# Reading a minibinder's interface with a Bacteroidaceae SMI1/KNR4 family protein

The chemical problem at this site is its mixed surface. The target, an SMI1/KNR4 family protein from Bacteroidaceae, presents greasy helical side chains, many carboxylates and a tryptophan in a loop. A binder has to cover nonpolar surface without stripping water from charged groups and leaving them unpartnered.

Target sequence: MNATNFVKTFIEITPTKKDYQEKAPDLDSIIDILVNNHKIGKKNVHTDVPEKDAILDLIFNYDVSSLEIQNFKFNKEDDVTENDNFIFVGWEEAFPFAISKQTGEIVETDWGTPDYIVNYLAKDQESFLEALIELEKLDQKRLFDSITDEEEDEVAKKIQSIIGGEKYQLYQ

Starting binder, 66 residues long: GLTPYQRMEGLERYQNQLAVIRQKFADLGDVLDNGELTLDEARKKADELKAEVLAAKEGFYEYRKL

In silico complex, binder last:
């Protein structure tokens, strides 16, 4: 999933004010906050980024400051850092996550030991974004509906396949 | 079970706690880069911040059980 398709899909699946009013009327007092916390803005400036570099394209060409999916949060453009091995593009909870310059894999590192890989999240940037879309769909289903253990298992298996198999762990 | 409002309130509280902790990591990076701490001192403080994440996460899980 490239950045353009990620943004389009995220907007399509994000609940509207009408959706909250119909499905969760007890949220009426905070609907505007919920809607505003799920926005991806477009920047007026374009940075040429290879299409395969979907996370970088998202960060440089879209406003991701309000985007958070299951405690995954992207760095805004000015907060992106790098060392010889990694480009640090966000946080999962309090663990930095990065693009491996050598493999293209998405990894989590330790803040105090930034070359130490704690976890492998996804095989590439496009698979990472596609997995986040599946997590967002699951979160919305949890918000408005009941979800069974079987339904959670199906989403976990789908995510496992998207991210590249048993080496990777993005969703528990 | 929890209402949609209760689930959103719990998640927002946890995300706000994470934002505070992420800022503390950024501040820690600044003092390390300025030479105000050794790497060993900075790593000890980073371990304390990781413990804050665990405490915030435990509070989030207890809230969700309500």
């Amino acid at each position: 999933m490239n950045a353009t398709n990620f943004v389009k899909t995220f907007i399509e699946i994000t609940p509207t004010k009408k959706d909250y009013q119909e499905k969760a009327p007890d949220l009426d007092s905070i609907i505007d906050i919920l809607v505003n916390n799920h926005k991806i803005g477009k920047k007026n400036v374009h940075t040429d980024v290879p299409e395969k570099d979907a996370i970088l394209d998202l960060i440089f060409n879209y406003d991701v400051s309000s985007l958070e999916i299951q405690n995954f949060k992207f760095n805004k453009e000015d907060d992106v850092t790098e060392n010889d091995n990694f480009i640090f593009v966000g946080w999962e909870e309090a663990f930095p996550f990065a693009i491996s310059k050598q493999t293209g894999e998405i990894v989590e590192t330790d803040w105090g030991t930034p070359d130490y890989i704690v976890n492998y999240l996804a095989k590439d940037q496009e698979s990472f974004l596609e997995a986040l879309i599946e997590l967002e769909k699951l979160d919305q289903k949890r918000l408005f509906d009941s979800i069974t253990d079987e339904e959670e298992d199906e989403v976990a298996k789908k995510i496992q396949s998207i991210i590249g198999g048993e080496k990777y762990q993005l969703y528990q | 079970g929890l209402t949609p409002y209760q689930r959103m309130e719990g998640l927002e509280r946890y995300q706000n706690q994470l934002a505070v902790i992420r800022q503390k990591f950024a501040d820690l990076g600044d003092v390390l880069d300025n030479g105000e701490l050794t790497l060993d001192e900075a790593r000890k403080k980073a371990d304390e911040l990781k413990a804050e994440v665990l405490a915030a996460k435990e509070g989030f899980y207890e809230y969700r059980k309500l």

All structures and binding outcomes here are computational estimates, and none has been measured. Each step makes one or more substitutions in the template, meaning the best design so far, and is ranked against it.

## Helix 1 and the target's loops

Step 1 pairs L18I with F25N. Provided both are present, the binder's hold on the target is predicted to loosen. Both positions lie on binder helix 1, where L18 rests against target N71 and E93, and F25 against target W91 and W111. The variant has no reliable pose, so its contacts are unknown. Trading a phenyl ring for a small amide plausibly sacrifices nonpolar contact, but the branching change at 18 could also contribute.

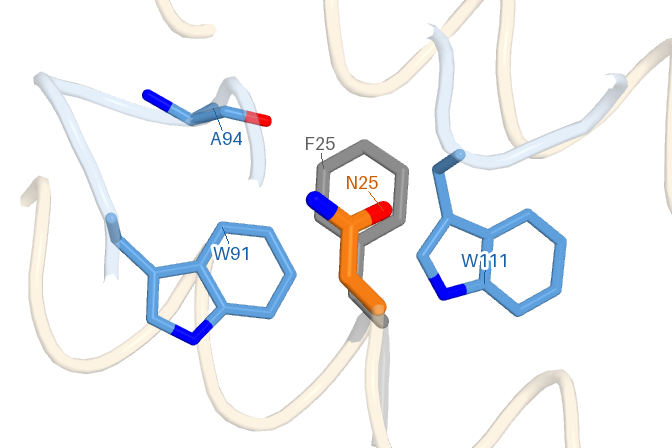
F25N near target W91, A94 and W111, with the variant laid onto the template's pose and, as in all close-ups, the old side chain gray, the new one orange and target residues blue. In every panel, a dashed line is a polar contact in that particular model; the text follows the consensus of the predictions, so the two can differ.

Step 2 combines Q15I and F25Y, and this variant roughly ties with the template on predicted affinity. The pose shifts: binder position 15 leaves target E68 for I30 and I33, while position 25 leaves the tryptophans for A94. The binder's N-terminal end gains contacts, but its Y14 and R22 lose hydrogen bonds to target E93 and the N71 backbone, respectively. Gains and losses may cancel, and the template stays.

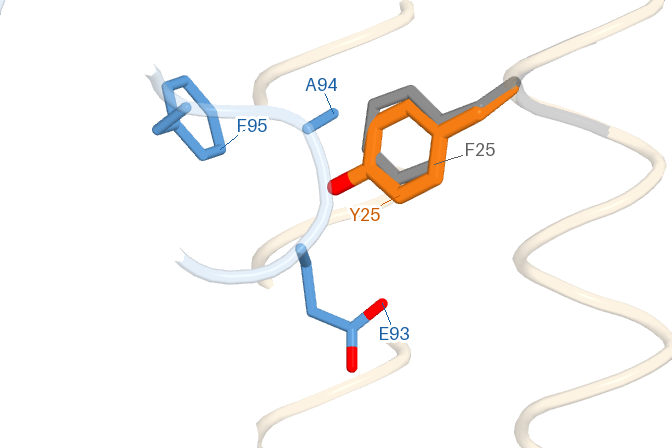
F25Y beside target E93, A94 and F95, with the old binder laid onto the new pose.

Were the binder to take on M8I, Y14H and R43N, as in step 3, the expected result would be a loss of binding. In the template, M8 touches target L34 and L143, Y14 hydrogen-bonds to target E93, and R43 on helix 2 bonds to the backbone of target G112. The shorter replacements may fail to reach these partners, but the variant cannot be placed with confidence, and no single substitution can be blamed.

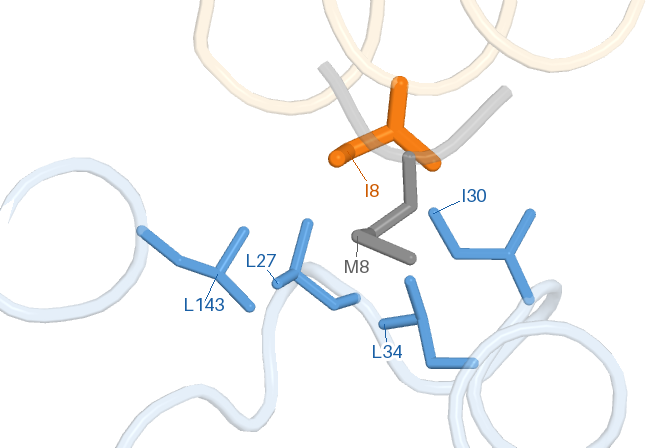
M8I among target L27, I30, L34 and L143.

## Around target W111 and E93

Step 4 makes L32Y alone, and the modelled hold loosens. Binder L32, on helix 1, only grazes target W111, and the tyrosine variant gives no dependable pose. The contacts do not explain this result.

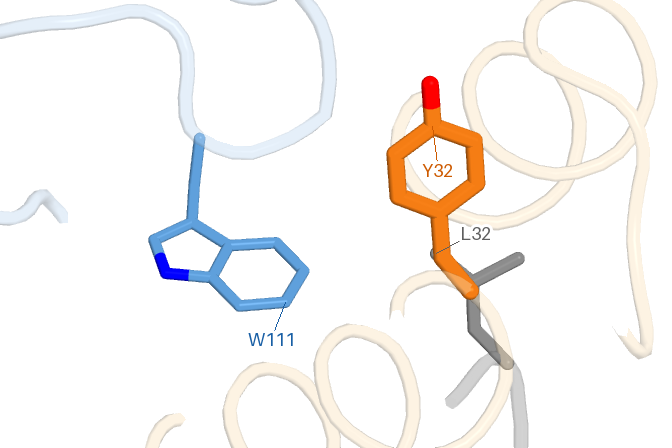
L32Y next to target W111.

In step 5, the L28A variant loses to the template on computed affinity. Binder L28, a helical turn from position 32, lies against target W111. The variant's placement is uncertain, but alanine's methyl group probably covers too little of the indole to stand in for leucine.

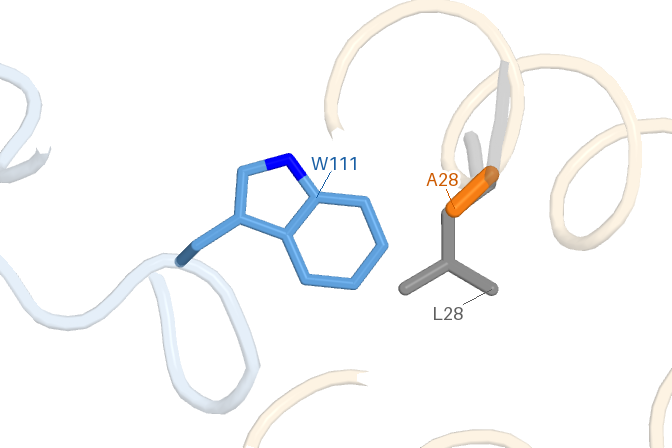
L28A and target W111, with the variant laid onto the template's pose.

Step 6 introduces L18H, for a predicted loss of binding. Binder L18 sits against target N71 and E93, and the histidine variant has no clear pose. Polar neighbours do not automatically call for a polar partner: their methylene groups offer packing surface too, which leucine may fit better than a flat imidazole.

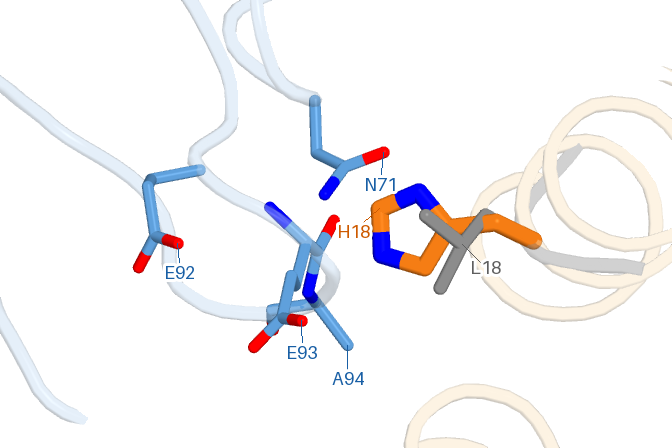
L18H near target N71, E92, E93 and A94, with the variant superposed on the template's pose.

With A42M in place, in step 7, the binder's grip is expected to slacken. Binder A42, on helix 2, makes only glancing contact with target W111. A longer side chain may be hard to accommodate here, although there is no trustworthy pose to confirm crowding.

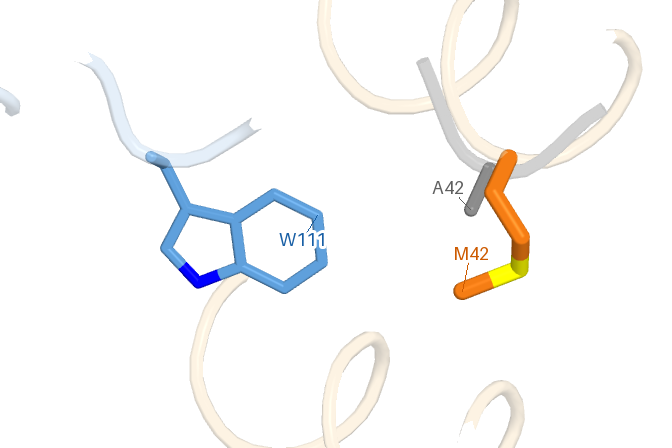
A42M beside target W111, with the variant laid onto the template's pose.

Step 8 brings M8W, L18N and L28Y together, and the variant trails the template on predicted affinity. The original side chains meet target L34 and L143, N71 and E93, and W111, respectively, so packing is altered all along helix 1. No convincing pose emerges. Extra bulk at 8 or 28, or polarity at 18, could be responsible.

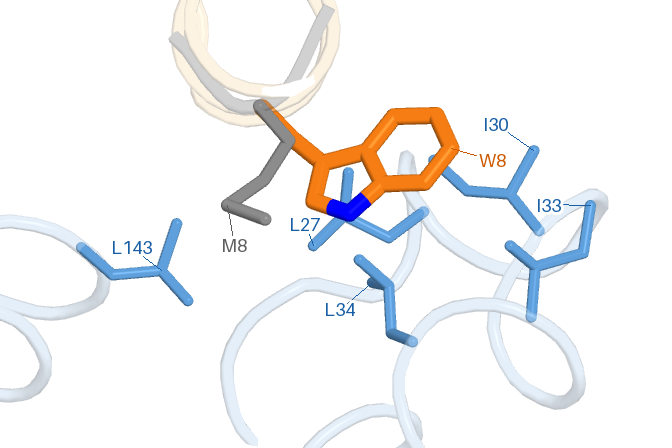
M8W among target L27, I30, I33, L34 and L143, with the variant laid onto the template's pose.

Were the binder to adopt K57A, in step 9, modelled binding would weaken. Binder K57, on helix 2, lies along target E93 and forms a salt bridge with it. The variant's pose is unresolved, but alanine has neither the reach nor the charge for that pairing, which likely explains the loss. The starting design is still the template.

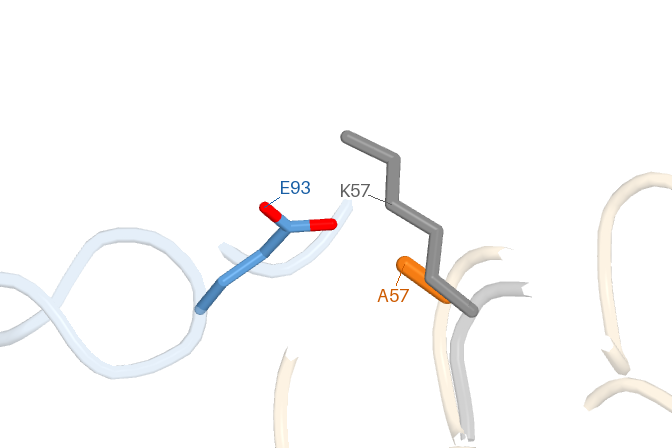
K57A opposite target E93, with the variant superposed on the template's pose.

## Along helix 1, from target I30 to W111

Step 10 makes Q15Y, and the predicted hold tightens greatly. Where binder Q15 touches target E68, Y15 lies on the helical residues I30 and I33, and the pose shifts. Binder P4 picks up target K23, while Y5 gains target A24 and a hydrogen bond to D26. Binder M8 loses target L34, and the Y14 and R22 hydrogen bonds go as in step 2.

A broad ring probably covers the isoleucines well. Isoleucine reaches the same patch in step 2 with no net gain, though F25Y confounds that comparison. Q15Y enters the template.

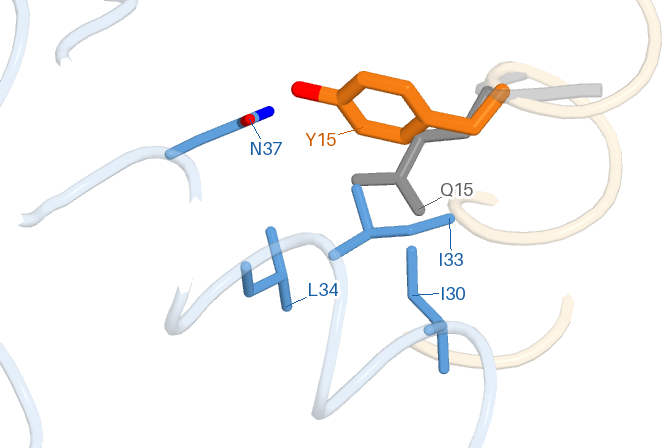
Q15Y with target I30, I33, L34 and N37, the old binder laid onto the new pose.

Step 11 returns to L32Y, and against the new template it wins on predicted affinity by a wide margin. Binder L32 now rests properly on target W111, and Y32 keeps that partner with a larger, aromatic surface. Elsewhere, binder Y5 adds target P25, M8 exchanges target I31 for L34, and D47 comes near the similarly charged target D110.

The same substitution loses in step 4, and the backgrounds differ only by Q15Y. The shifted pose presumably puts position 32 where a ring can be useful. L32Y is carried forward.

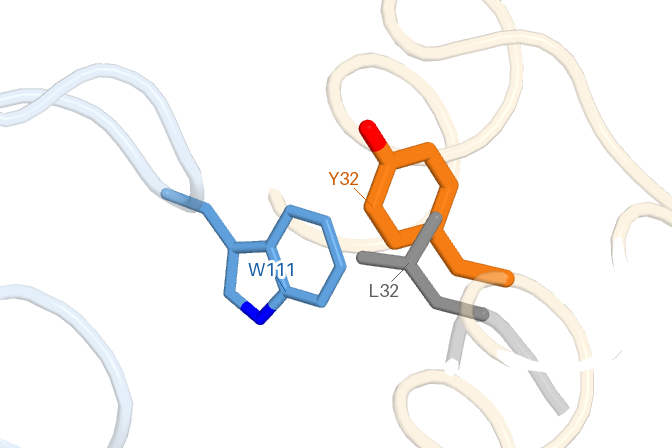
L32Y against target W111.

## The N-terminal end and the charged contacts of helix 2

Taking on R7V and L18N, in step 12, brings a large predicted loss of binding. Binder R7 hydrogen-bonds to the backbone of target R142 and D145 and leans on L143, whereas L18 now only brushes the target. The variant has no reliable pose. Valine's side chain cannot form those bonds, which makes R7V a reasonable suspect, but its effect is not separated from that of L18N.

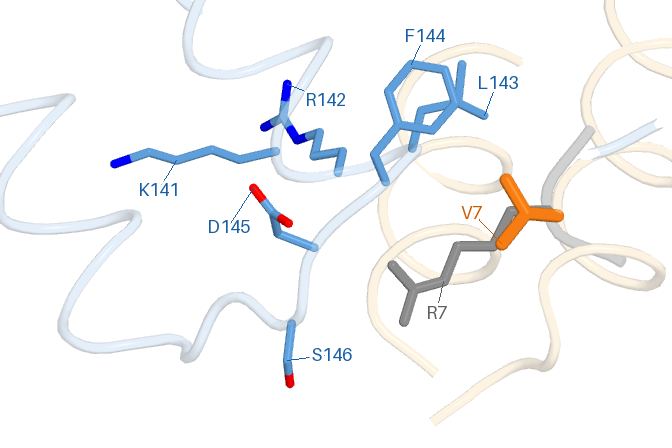
R7V beside target K141 through S146, with the variant laid onto the template's pose.

Provided K50A is present, as in step 13, the computed hold loosens sharply. In this template, binder K50 forms salt bridges with target E92 and E108 and touches F95. A50 retains the F95 contact but neither bridge, and some helix 1 packing also disappears. The lysine's charge therefore looks like its main contribution.

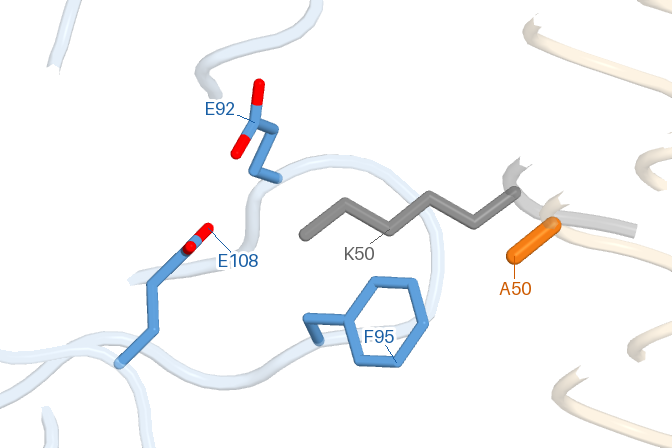
K50A with target E92, F95 and E108.

Step 14 couples Y5K with K57T, and the variant falls far behind the template on modelled affinity. Binder Y5 spreads across the target loop from A24 to L27 and hydrogen-bonds to D26, while K5 keeps only A24. Binder K57, now hydrogen-bonded to target Q70 and N71, gives way to a threonine with no persistent contact. Either loss could matter. Notice that the new lysine makes no salt bridge despite the nearby aspartate.

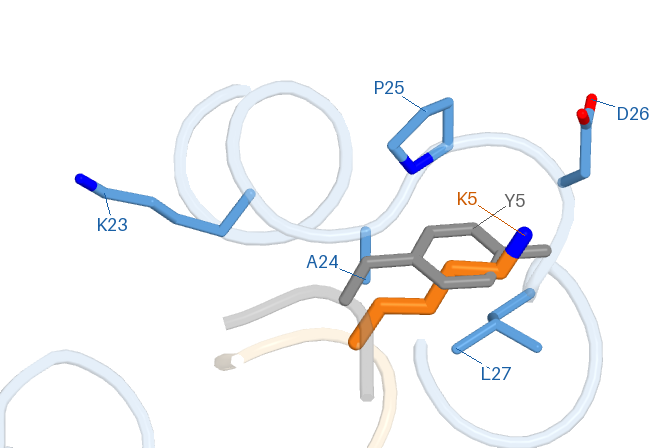
Y5K along target K23, A24, P25, D26 and L27.

Were the binder to take on D47H and E58H, as in step 15, the result would be an improvement in predicted binding. On helix 2, D47 sits near the like charge of target D110, whereas H47 hydrogen-bonds to it and touches target F95. Binder E58 has no stable partner, but H58 bonds to the backbone of target Q172. Removing carboxylates that face an acidic surface probably helps alongside the new bonds. Both substitutions join the template and share the credit.

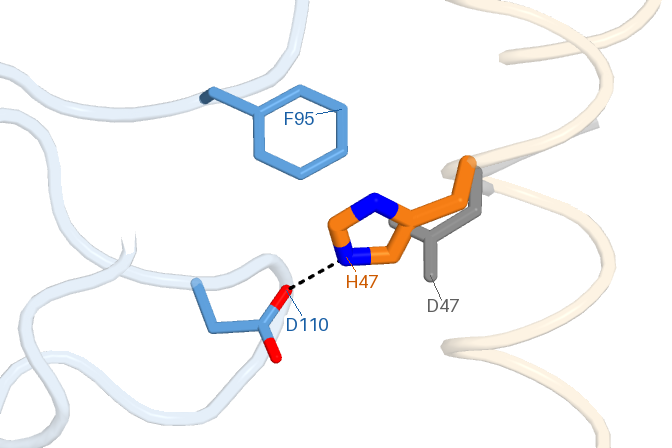
D47H beside target F95 and D110.

## The W111 loop, the acidic centre and the L143 patch

With A42W, in step 16, the hold is predicted to loosen. Binder A42 now contacts target W111, and W42 reaches both W111 and D110. However, binder L28 and A46 lose W111, and H47 loses its hydrogen bond to D110. The large ring seems to gain contact at its neighbours' expense, consistent with methionine also faring worse here. Alanine stays.

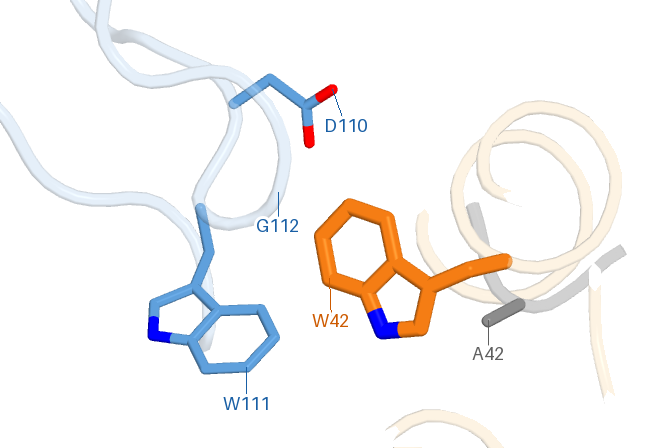
A42W with target D110, W111 and G112.

Step 17 makes R22Q and G29I on helix 1, and the variant loses heavily on computed affinity. Binder R22 forms salt bridges with target E68 and E93 despite the nearby positive K73, while Q22 hardly reaches the surface. Position 29 only skims target W111 either way, though neighbouring L28 loses its contact there. The missing bridges are the likeliest cause, but a cost from G29I cannot be excluded.

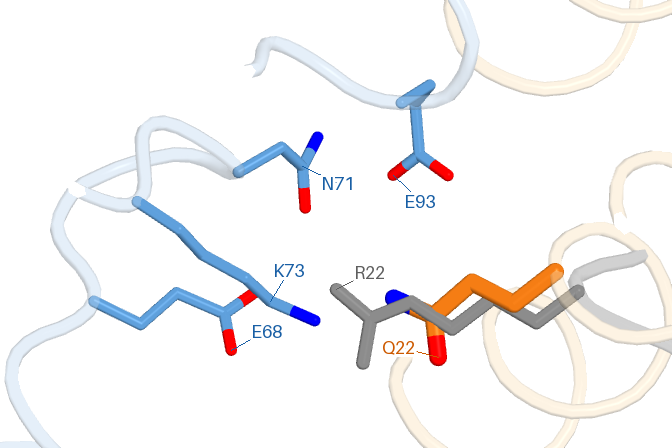
R22Q among target E68, N71, K73 and E93.

Step 18 adds M8F, Y61H and R64V, and the expected result is better binding. Binder F8 keeps methionine's contacts with target Y20, A24, L34 and L143 and extends to K23 and F144. On helix 2, H61 preserves tyrosine's packing and hydrogen bond with target R142 but drops the bond to Q70. V64 still touches target R142, shedding both arginine's like-charge encounter there and its salt bridge to E152. Binder E62 also comes close to the acidic target D149.

Fuller packing at 8 and less repulsion at 64 are plausible contributors, but neither is isolated. All three substitutions are kept.

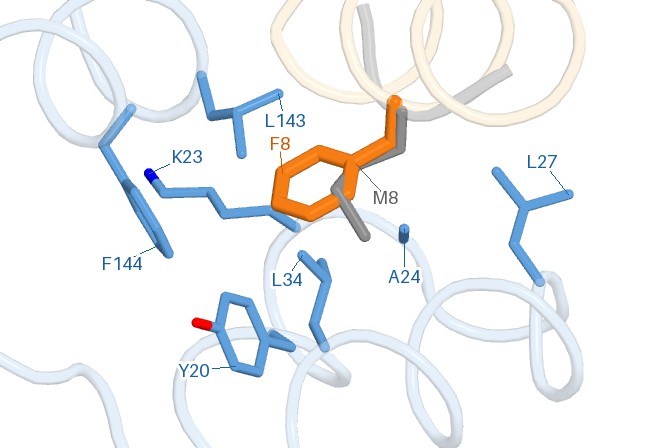
M8F among target Y20, K23, A24, L27, L34, L143 and F144.

## The whole interface

The best design carries M8F, Q15Y, L32Y, D47H, E58H, Y61H and R64V. It ranks far above the start in predicted binding, and its interface is modelled with confidence.

Final sequence: GLTPYQRFEGLERYYNQLAVIRQKFADLGDVYDNGELTLDEARKKAHELKAEVLAAKHGFHEYVKL

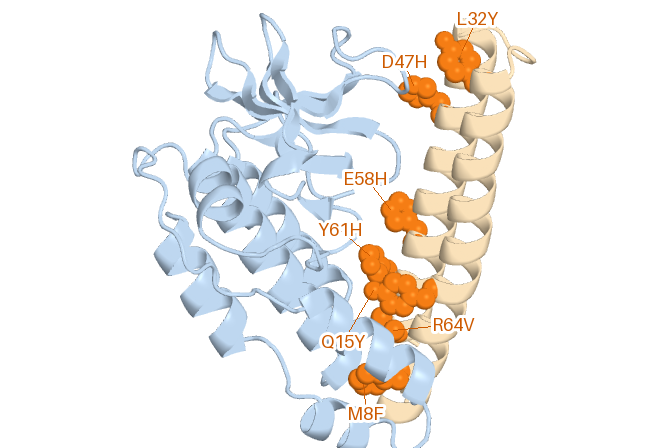
The whole final complex, with the target pale blue, the binder pale orange and side chains that differ from the start as orange spheres.

On the nonpolar patches, the predictions favor aromatic side chains from helix 1. The clearest cases are binder Y15 on target I30 and I33 and, once Y15 is present, Y32 on target W111. Binder F8 near target L34 and L143, and Y5 on the target's A24 to L27 loop, have support only from combined substitutions. In the starting pose, leucine is preferred to histidine at 18 and to alanine at 28.

At the polar parts of the site, the predictions favor long, positive side chains: binder K50 for target E92 and E108, K57 for target E93 or Q70 and N71, and, less directly, R22 for target E68 and E93 and R7 for the target's D145 backbone. Histidines at binder 47 and 58 are jointly preferred to acids.

The models argue against bulk at binder position 42, against shortening those lysines and arginines and, more tentatively, against setting like charges beside target D110 or R142. Each preference depends on the pose, so a substitution can deserve another try once the binder has shifted.